Student: The target is the bacterial UPF0102 protein DEW46_10435, or possibly one domain of it: MLRLTSNELLHRQPSQASRDAIGRYGERAAARYLKRHGFRIVYRNFRVPAGELDLVAREGEELVFVEVKTRRRGHLRGRPMDAVDQAKQRKIVRAALAYLRLLGHPEIRFRFDVVEVWMSEEGRYPKCHLIREAFTMPADWRY
The starting binder is a nanobody: QVQLQESGGGLVQPGGSLRLSCAASGTSRSLYFIGWYRQAPGKERELVASISRGGETIYAESVEGRFTISRDNVKNTLYLQMNSLKPEDTAMYYCRDFLWDSWGQGTQVTVSS

In silico complex, binder last:
Amino acid sequence: MLRLTSNELLHRQPSQASRDAIGRYGERAAARYLKRHGFRIVYRNFRVPAGELDLVAREGEELVFVEVKTRRRGHLRGRPMDAVDQAKQRKIVRAALAYLRLLGHPEIRFRFDVVEVWMSEEGRYPKCHLIREAFTMPADWRY
Amino acid sequence: QVQLQESGGGLVQPGGSLRLSCAASGTSRSLYFIGWYRQAPGKERELVASISRGGETIYAESVEGRFTISRDNVKNTLYLQMNSLKPEDTAMYYCRDFLWDSWGQGTQVTVSS
């Protein structure tokens, strides 16, 4: 096996730094996409012990909690990304409730969206797809 | 919508202090979840401190223990008390509302001998 410097490892194999950079690039692409489609981004990378929110946005009078899923395009184009699993959904909902509490429990409508970001081949702009109301708050959870 | 106006910036020596203010006006008279960002030349804006409607505070590691965020809900004003200032605190400082995505114009803080 060829031994590589830390800098060469970042260029040859995915590292934690490389995967983090891909995630941040995907989130920036999602934010640009949302802005072009009339959203306003009010918070990025909100973190609390209960969970995380990738983007918090507004569409008109609605507060939108956005999960960003990023995937490199593969040879099998058109395959759907996996849905946000139930455990992840619960963490997102808990983080959203924390955000709303920080706002002082405003009387505002909110929803949970997903933006799928398909990383392009070299030199191409990433493709984004908005899934409105990708999941909802569980019925037994109260706002 | 809330409109935001910063003030209180200036030139100060290392180790000195400044108090920034952010006045809120417009159709929303209440401050909600709100915070201070800063932007040094050639860098991206970064969150410095935030304060919830209920007064809970969060600080960036780089300023914890030196900066204190506070709010006056009667005056609809946000404050940032900055103590023990360092040259790396030199930046344009902005306040931002996390409900309406409103930003102020910014106030310059320069820490220099």
């Amino acid at each position: 096996m060829l031994r590589l410097t830390s800098n060469e490892l970042l260029h040859r194999q995915p590292s934690q730094a490389s995967r983090d950079a891909i995630g941040r690039y995907g989130e920036r692409a999602a934010a640009r996409y949302l802005k072009r489609h009339g959203f306003r981004i009010v918070y990025r990378n909100f973190r609390v012990p209960a969970g995380e929110l990738d983007l918090v946005a507004r569409e008109g009078e609605e507060l939108v909690f956005v999960e960003v899923k990023t995937r490199r395009r593969g040879h099998l184009r058109g395959r759907p990304m996996d849905a946000v699993d139930q455990a992840k959904q619960r963490k997102i909902v808990r983080a959203a409730l924390a955000y709303l509490r920080l706002l002082g429990h405003p009387e505002i409508r909110f929803r949970f969206d997903v933006v799928e970001v398909w990383m392009s081949e070299e030199g191409r702009y990433p493709k984004c797809h908005l899934i409105r109301e990708a999941f909802t708050m569980p019925a037994d959870w109260r706002y | 919508q809330v409109q935001l106006q910063e003030s209180g910036g200036g030139l100060v020596q290392p180790g000195g202090s400044l108090r920034l203010s952010c006045a809120a006006s417009g159709t929303s008279r209440s401050l909600y979840f709100i915070g201070w960002y800063r932007q040094a030349p050639g860098k991206e804006r970064e969150l410095v401190a935030s304060i919830s409607r209920g007064g809970e505070t969060i600080y960036a590691e780089s300023v914890e223990g030196r900066f204190t965020i506070s709010r006056d809900n009667v005056k609809n004003t946000l404050y940032l008390q900055m103590n023990s200032l360092k040259p790396e605190d030199t930046a344009m400082y902005y306040c931002r509302d996390f409900l309406w995505d409103s930003w102020g114009q910014g106030t310059q803080v320069t820490v220099s001998s």
Where do they meet?

Tutor: Numbering each chain sequentially, without an antibody scheme, the target offers strand residues Arg40, Ile41, Val42, Tyr43, Phe46 and Arg58, helix residues Arg28, Tyr99, Arg101, Leu102 and Leu103, and loop residues Gly104 and Ile108. All structures and outcomes here are computed, with no measurements behind them.

In the binder's CDR1, Phe33 lies against target Tyr43, Phe46, Tyr99, Leu102 and Leu103, a largely hydrophobic patch. CDR2 meets the end of the helix, and CDR3 reaches across the strands. Each round starts from the running best.

Student: Does Ile58Asn hurt the binder's binding?

Tutor: No, it is predicted to help, and it joins the running best. Neither residue at this CDR2 position keeps steady contact with the target, and binder Asp101 even loses its salt bridge to target Arg40. A polar amide may suit a spot outside the interface, but the contacts don't explain the gain.

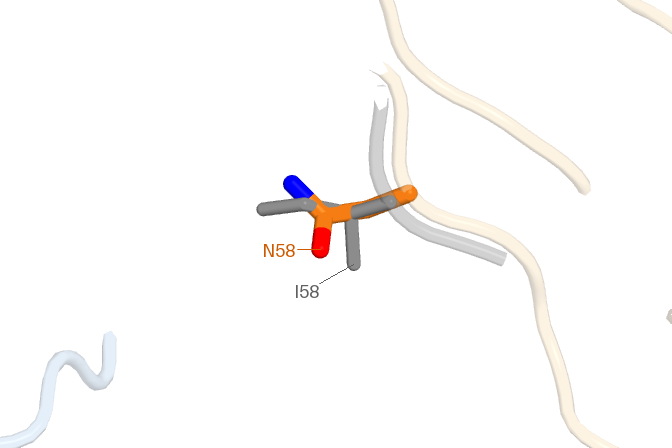
Ile58Asn, with the old side chain gray and the new one orange; target residues, blue in close-ups, are too distant to appear. Here and below, any dashes link polar atoms that lie close in one sampled model; the text counts only contacts that most of the models share.

Student: What is the expected affinity change for Arg53Tyr + Arg96Tyr + Phe98Leu?

Tutor: A large decrease. In the running best, binder Arg53 shares a backbone hydrogen bond with target Leu102, binder Arg96 bonds to the backbone of target Ile41 and Val42, and binder Phe98 rests against target Tyr43. The variant cannot be placed reliably, so its contacts are unknown. Losing Arg96's flexible hydrogen-bond donor or Phe98's ring could matter, but the effects are mixed together.

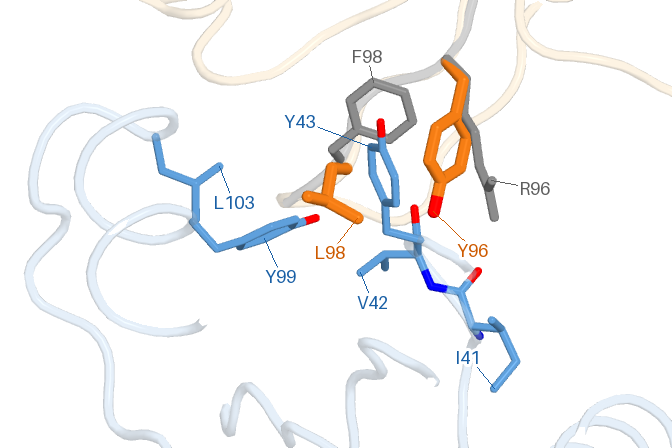
Phe98Leu and Arg96Tyr overlaid on the earlier pose, with target Ile41, Val42, Tyr43, Tyr99 and Leu103.

Student: Should Arg96Tyr + Phe98Trp + Trp100Phe bind worse than the running best?

Tutor: Yes, far worse in the prediction, with no dependable binding arrangement. Binder position 98 stays aromatic but grows, Arg96 again gives way to a rigid ring, and Trp100, which leans on target Arg58, shrinks. Aromatic character alone seems insufficient, though no single swap can be blamed.

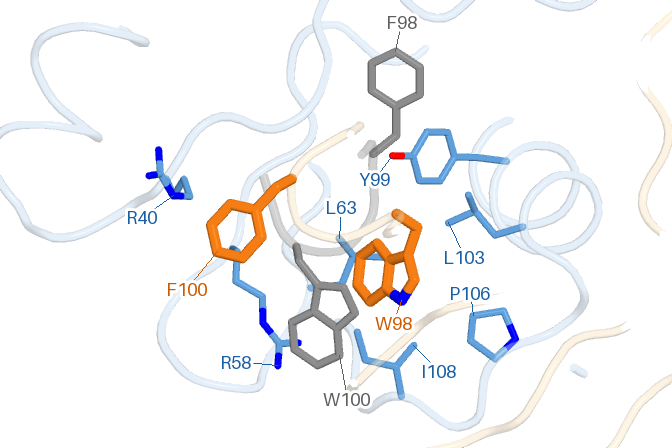
Phe98Trp and Trp100Phe, with target residues including Arg40, Arg58, Tyr99 and Leu103.

Student: Would you rate Phe98Pro + Leu99Phe + Asp101Leu as positive, negative or null for affinity?

Tutor: Strongly negative, by prediction. Binder Phe98 and Leu99 use their backbones to hydrogen-bond with target Tyr99 and Arg58 respectively, while binder Asp101 lies by target Arg40 and Val42. Proline removes a backbone NH and restricts the loop, and Asp101Leu removes a negative charge beside an arginine. Either might contribute, but the variant's placement is too uncertain to tell.

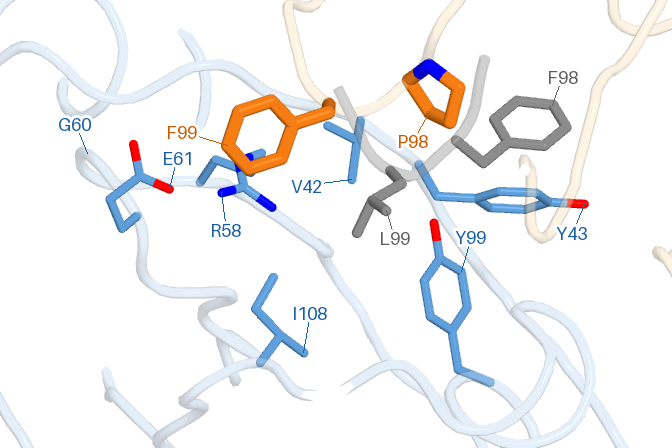
Leu99Phe and Phe98Pro overlaid on the earlier pose, with target residues including Val42, Tyr43, Arg58 and Tyr99.

Student: Does Phe98Leu alone favor binding or disfavor it?

Tutor: It heavily disfavors predicted binding, leaving no trustworthy pose. Leucine is still hydrophobic, so I infer that the broad, flat ring matters against target Tyr43. It may also hold the binder's backbone in place for the bond to target Tyr99. This swap alone could account for the second round's loss.

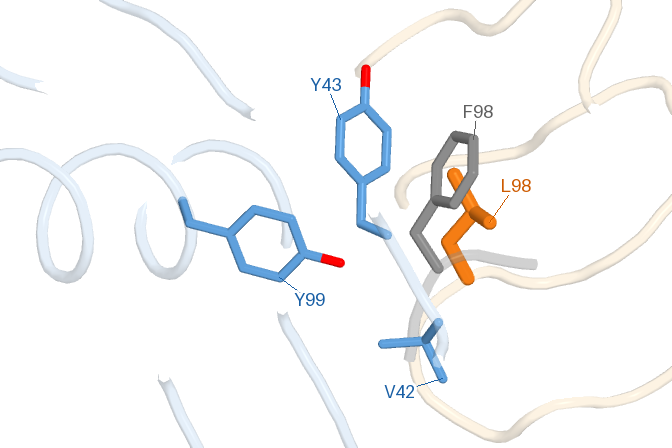
Phe98Leu, with target Val42, Tyr43 and Tyr99.

Student: Would Tyr32Phe + Phe33Ile + Phe98Met make the binder better?

Tutor: Probably not; it is predicted to be much worse. Binder Tyr32, beside target Leu103, loses only a hydroxyl, but Phe33 and Phe98 both lose the rings that meet target Tyr43. No clear new interface emerges. Branched isoleucine and flexible methionine plausibly cover this aromatic surface poorly, although neither is tested alone.

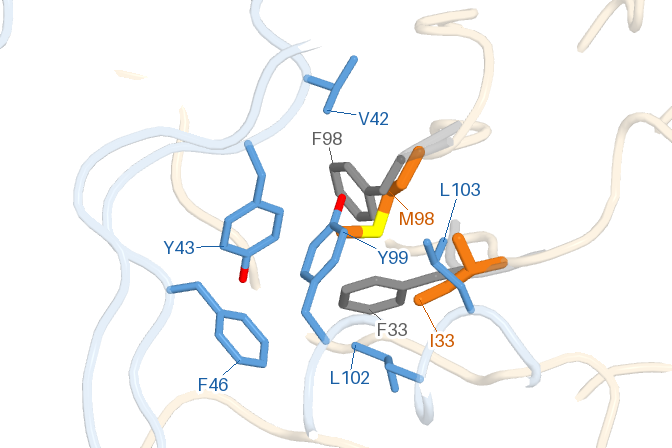
Phe33Ile and Phe98Met, with target Val42, Tyr43, Phe46, Tyr99, Leu102 and Leu103.

Student: Does Ser52Gly + Leu99Asp hurt binding?

Tutor: Yes, predicted binding suffers badly, and the pose becomes uncertain. Binder Ser52 touches target Leu102, and binder Leu99 touches target Leu103. Aspartate would bring a charge to that leucine pairing, where shedding water is costly. That is a plausible cause, though this round doesn't separate the swaps.

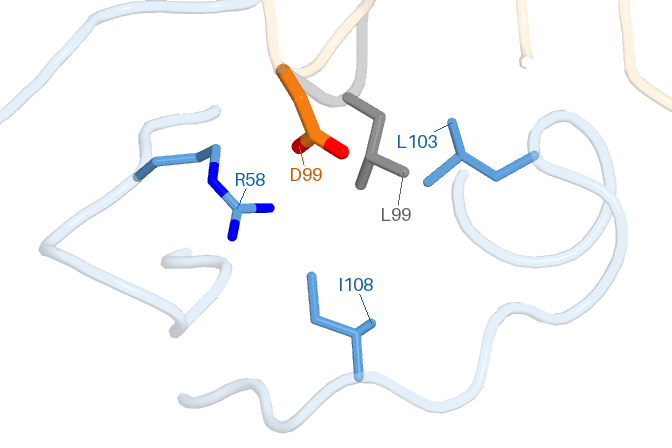
Leu99Asp overlaid on the earlier pose, with target Arg58, Leu103 and Ile108.

Student: What affinity change is expected from Glu56Lys + Phe98Met + Trp100Gln?

Tutor: A steep predicted drop. Binder Glu56 forms a salt bridge with target Arg101, so lysine would bring like charges together. The other swaps remove rings from beside target Tyr43 and Arg58. With no reliable structure for the variant, all remain suspects.

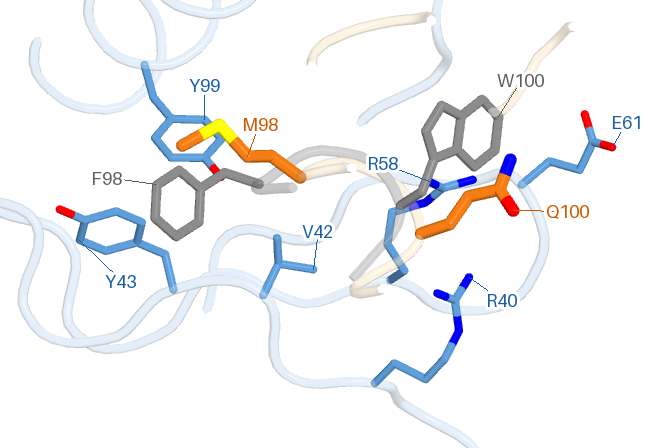
Phe98Met and Trp100Gln, with target residues including Arg40, Tyr43, Arg58 and Tyr99.

Student: In deciding what to keep, should we expect Tyr32Trp + Trp100Thr + Asp101Tyr to bind worse than the running best?

Tutor: Yes, it is expected to bind far worse. The swaps add bulk beside target Leu103, remove the ring against target Arg58, and replace the acid near target Arg40. Both shape and charge matching may suffer, but the new contacts cannot be established.

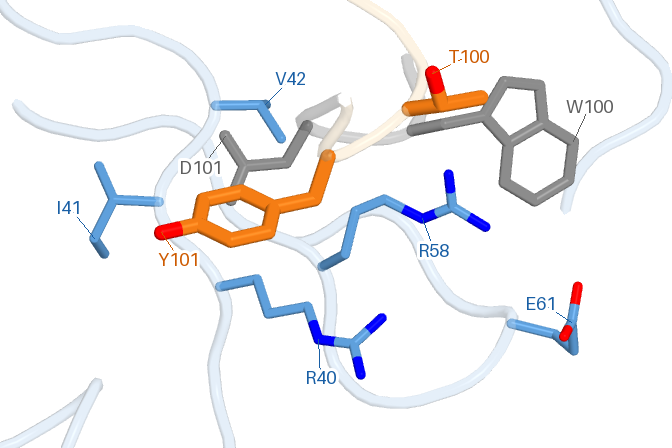
Asp101Tyr and Trp100Thr, with target Arg40, Ile41, Val42, Arg58 and Glu61.

Student: Is Phe33Trp + Leu99Asn positive, negative or null for affinity?

Tutor: Most likely negative, with a large computed loss and no settled pose. Binder Phe33 already fits among the target's aromatics and leucines, where tryptophan may be too big. Asparagine also puts a polar group where binder Leu99 meets target Leu103. Either could be responsible.

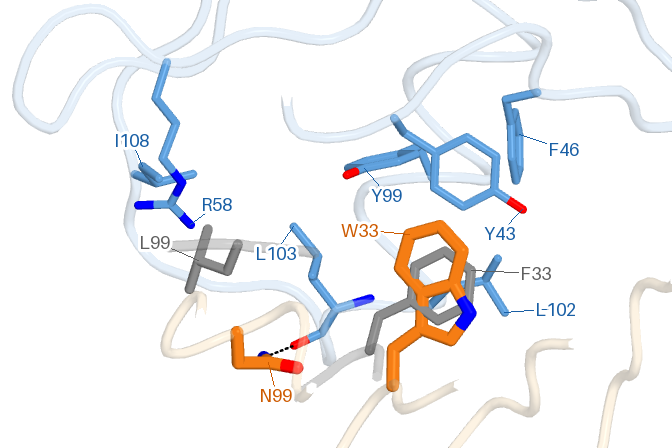
Phe33Trp and Leu99Asn, with target residues including Tyr43, Phe46, Tyr99, Leu102 and Leu103.

Student: Does Arg96Lys + Leu99Gly favor binding or disfavor it?

Tutor: The prediction strongly disfavors it. Lysine keeps a positive charge and a donor for the target backbone around Val42. Glycine, however, removes the side chain touching target Leu103 and may loosen CDR3. That seems the harsher change, but there is no credible pose to check it against.

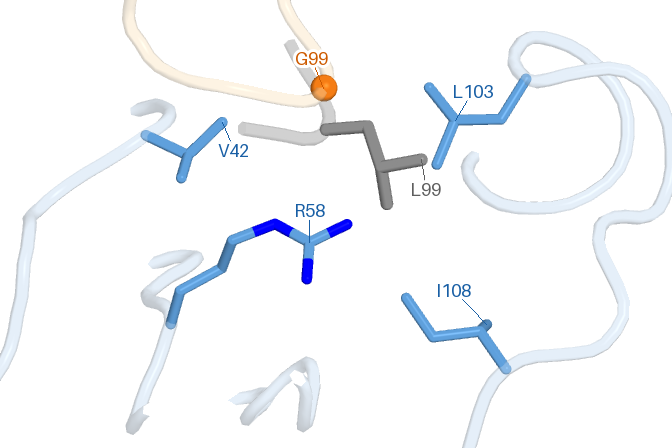
Leu99Gly, with target Val42, Arg58, Leu103 and Ile108.

Student: Would Phe98Tyr improve the binder?

Tutor: Probably not; it is predicted to be worse, though less drastically than Phe98Leu. Tyrosine keeps both the contact with target Tyr43 and the backbone hydrogen bond to target Tyr99, so the contacts don't explain the loss. Perhaps the ring preserves the pose while the hydroxyl is awkward to bury.

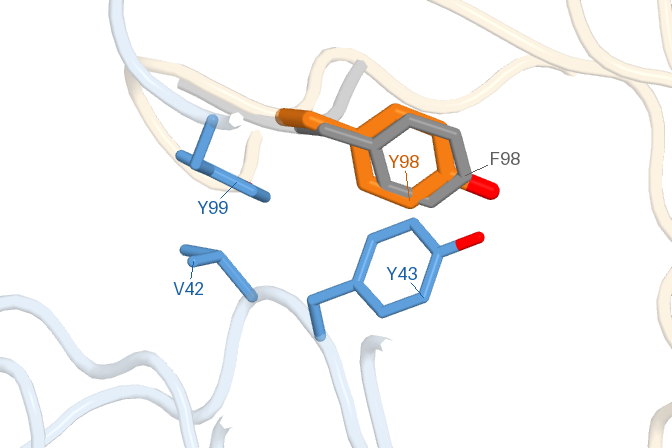
Phe98Tyr, with target Val42, Tyr43 and Tyr99.

Student: Does Ser52Asn hurt binding?

Tutor: Yes, modelled binding falls sharply, and the binder no longer has a well-defined placement. Its Ser52 sits against target Leu102, the same residue whose backbone bonds to binder Arg53. Serine and asparagine are both polar, so I suspect the larger side chain crowds this close approach.

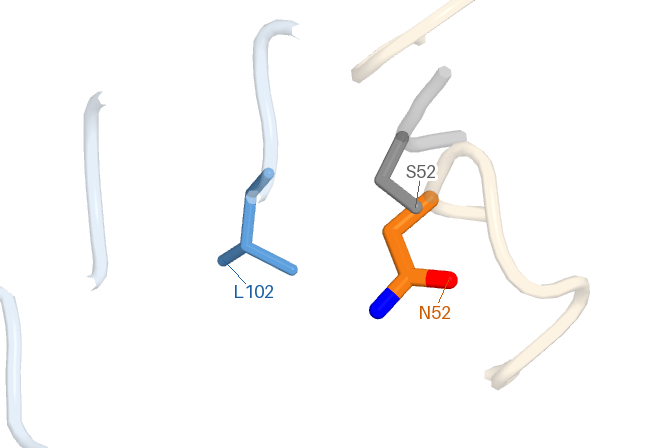
Ser52Asn, with target Leu102.

Student: What is the expected affinity change for Ser52Arg + Phe98Ser + Leu99Tyr?

Tutor: A large decrease, so the running best still carries only Ile58Asn. These swaps put a long, charged side chain by target Leu102, remove the ring against target Tyr43, and add bulk by target Leu103. The new contacts are unresolved, but the single swaps already show that binder positions 52 and 98 are sensitive.

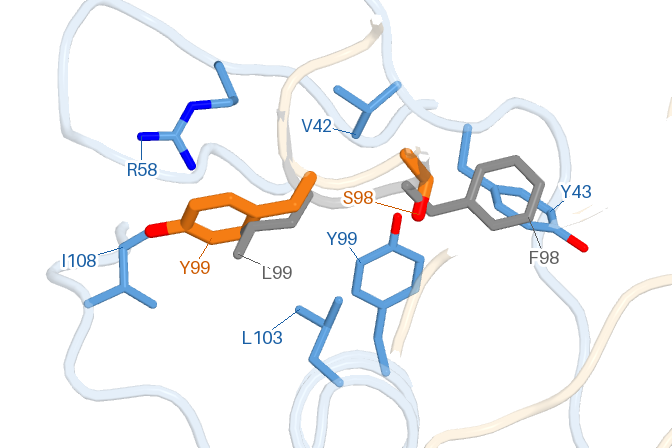
Leu99Tyr and Phe98Ser overlaid on the earlier pose, with target residues including Tyr43, Arg58, Tyr99 and Leu103.

Student: Should Leu31Ile + Arg96Lys bind worse than the running best?

Tutor: No, it is predicted to bind better, and both swaps are kept. Binder position 31, in CDR1, has no lasting target contact before or after. Lys96 keeps a hydrogen bond to the backbone of target Val42 but gives up arginine's bond to Ile41. That doesn't explain the gain, and neither swap can take sole credit. Since lysine is acceptable here, Leu99Gly looks the likelier cause of the loss with Arg96Lys + Leu99Gly.

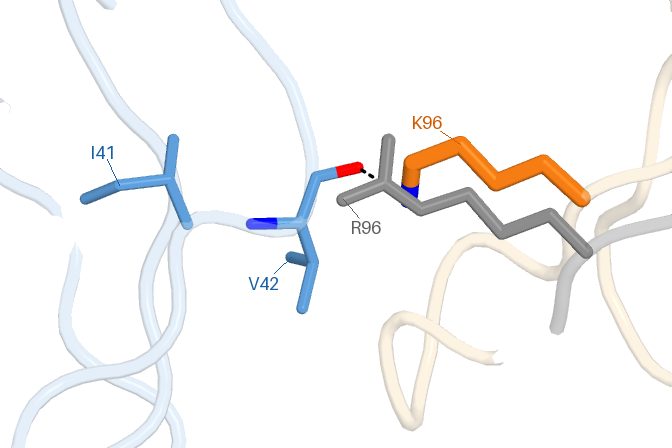
Arg96Lys, with target Ile41 and Val42.

Student: How would you rate Ser52Gly + Tyr59Phe + Trp100Phe for affinity: positive, negative or null?

Tutor: Positive, by prediction, and all three enter the running best. Binder Gly52 only grazes target Leu102, and position 59 in CDR2 has no steady contact either way. Binder Trp100 rests on target Arg58 and, by this stage, bonds through its backbone to target Arg40; Phe100 merely brushes both. Binder Arg53 also loses contact with target Leu103, and binder Glu56 loses its salt bridge to target Arg101.

These thinner contacts don't account for the improvement. Smaller side chains might let the rest settle better, but no swap is isolated. The result does suggest that the earlier losses involving Ser52Gly or Trp100Phe owe more to their companion swaps.

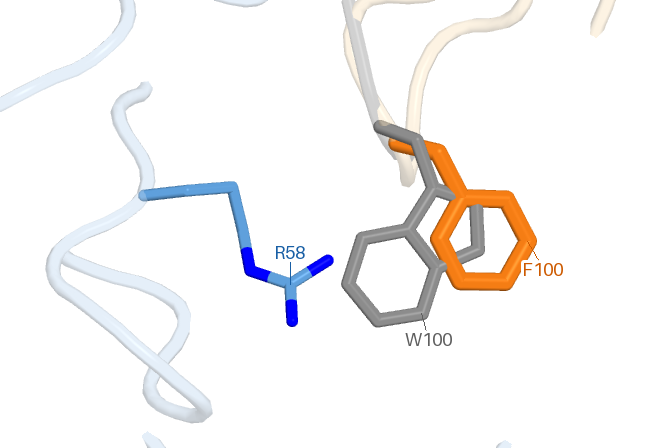
Trp100Phe, with target Arg58.

Student: Which design is best overall?

Tutor: The one carrying Leu31Ile + Ser52Gly + Ile58Asn + Tyr59Phe + Arg96Lys + Trp100Phe. It is predicted to bind far better than the start, with a confidently modelled interface. Its sequence is: QVQLQESGGGLVQPGGSLRLSCAASGTSRSIYFIGWYRQAPGKERELVASIGRGGETNFAESVEGRFTISRDNVKNTLYLQMNSLKPEDTAMYYCKDFLFDSWGQGTQVTVSS

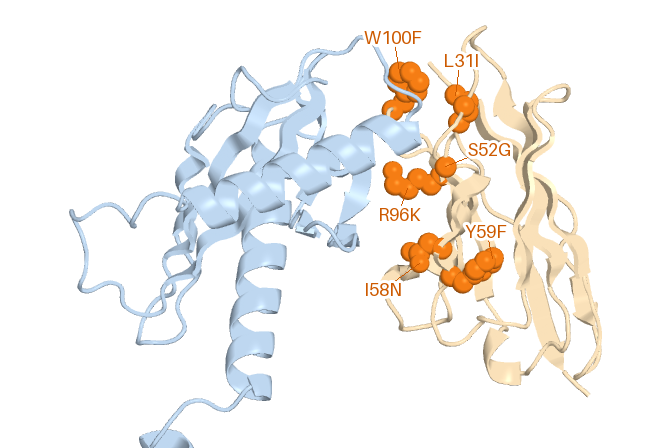
The whole final complex, with the target pale blue, the binder pale orange, and side chains that differ from the start as orange spheres.

Student: So what does this target want from a binder?

Tutor: The predictions favor a closely fitted hydrophobic center: binder Phe33 on the target's aromatic and leucine patch, Phe98 against target Tyr43, and binder Tyr32 and Leu99 against target Leu103. The evidence is clearest for Phe98, where even tyrosine does worse; the others change only in combinations.

Around that center, the favored design has backbone hydrogen bonds from binder Arg53, Phe98 and Leu99 to target Leu102, Tyr99 and Arg58 respectively. Binder Lys96 donates to the backbone of target Val42, and binder Asp101 again forms a salt bridge with target Arg40. Binder position 52 appears to need a very small residue, while position 100 accepts phenylalanine and Glu56's salt bridge seems dispensable.

The predictions argue against enlarging binder position 52 or replacing Phe98 and, less directly, against disturbing Phe33 or Leu99. Every predicted gain leaves that center intact and changes residues at the edge of the interface or outside it.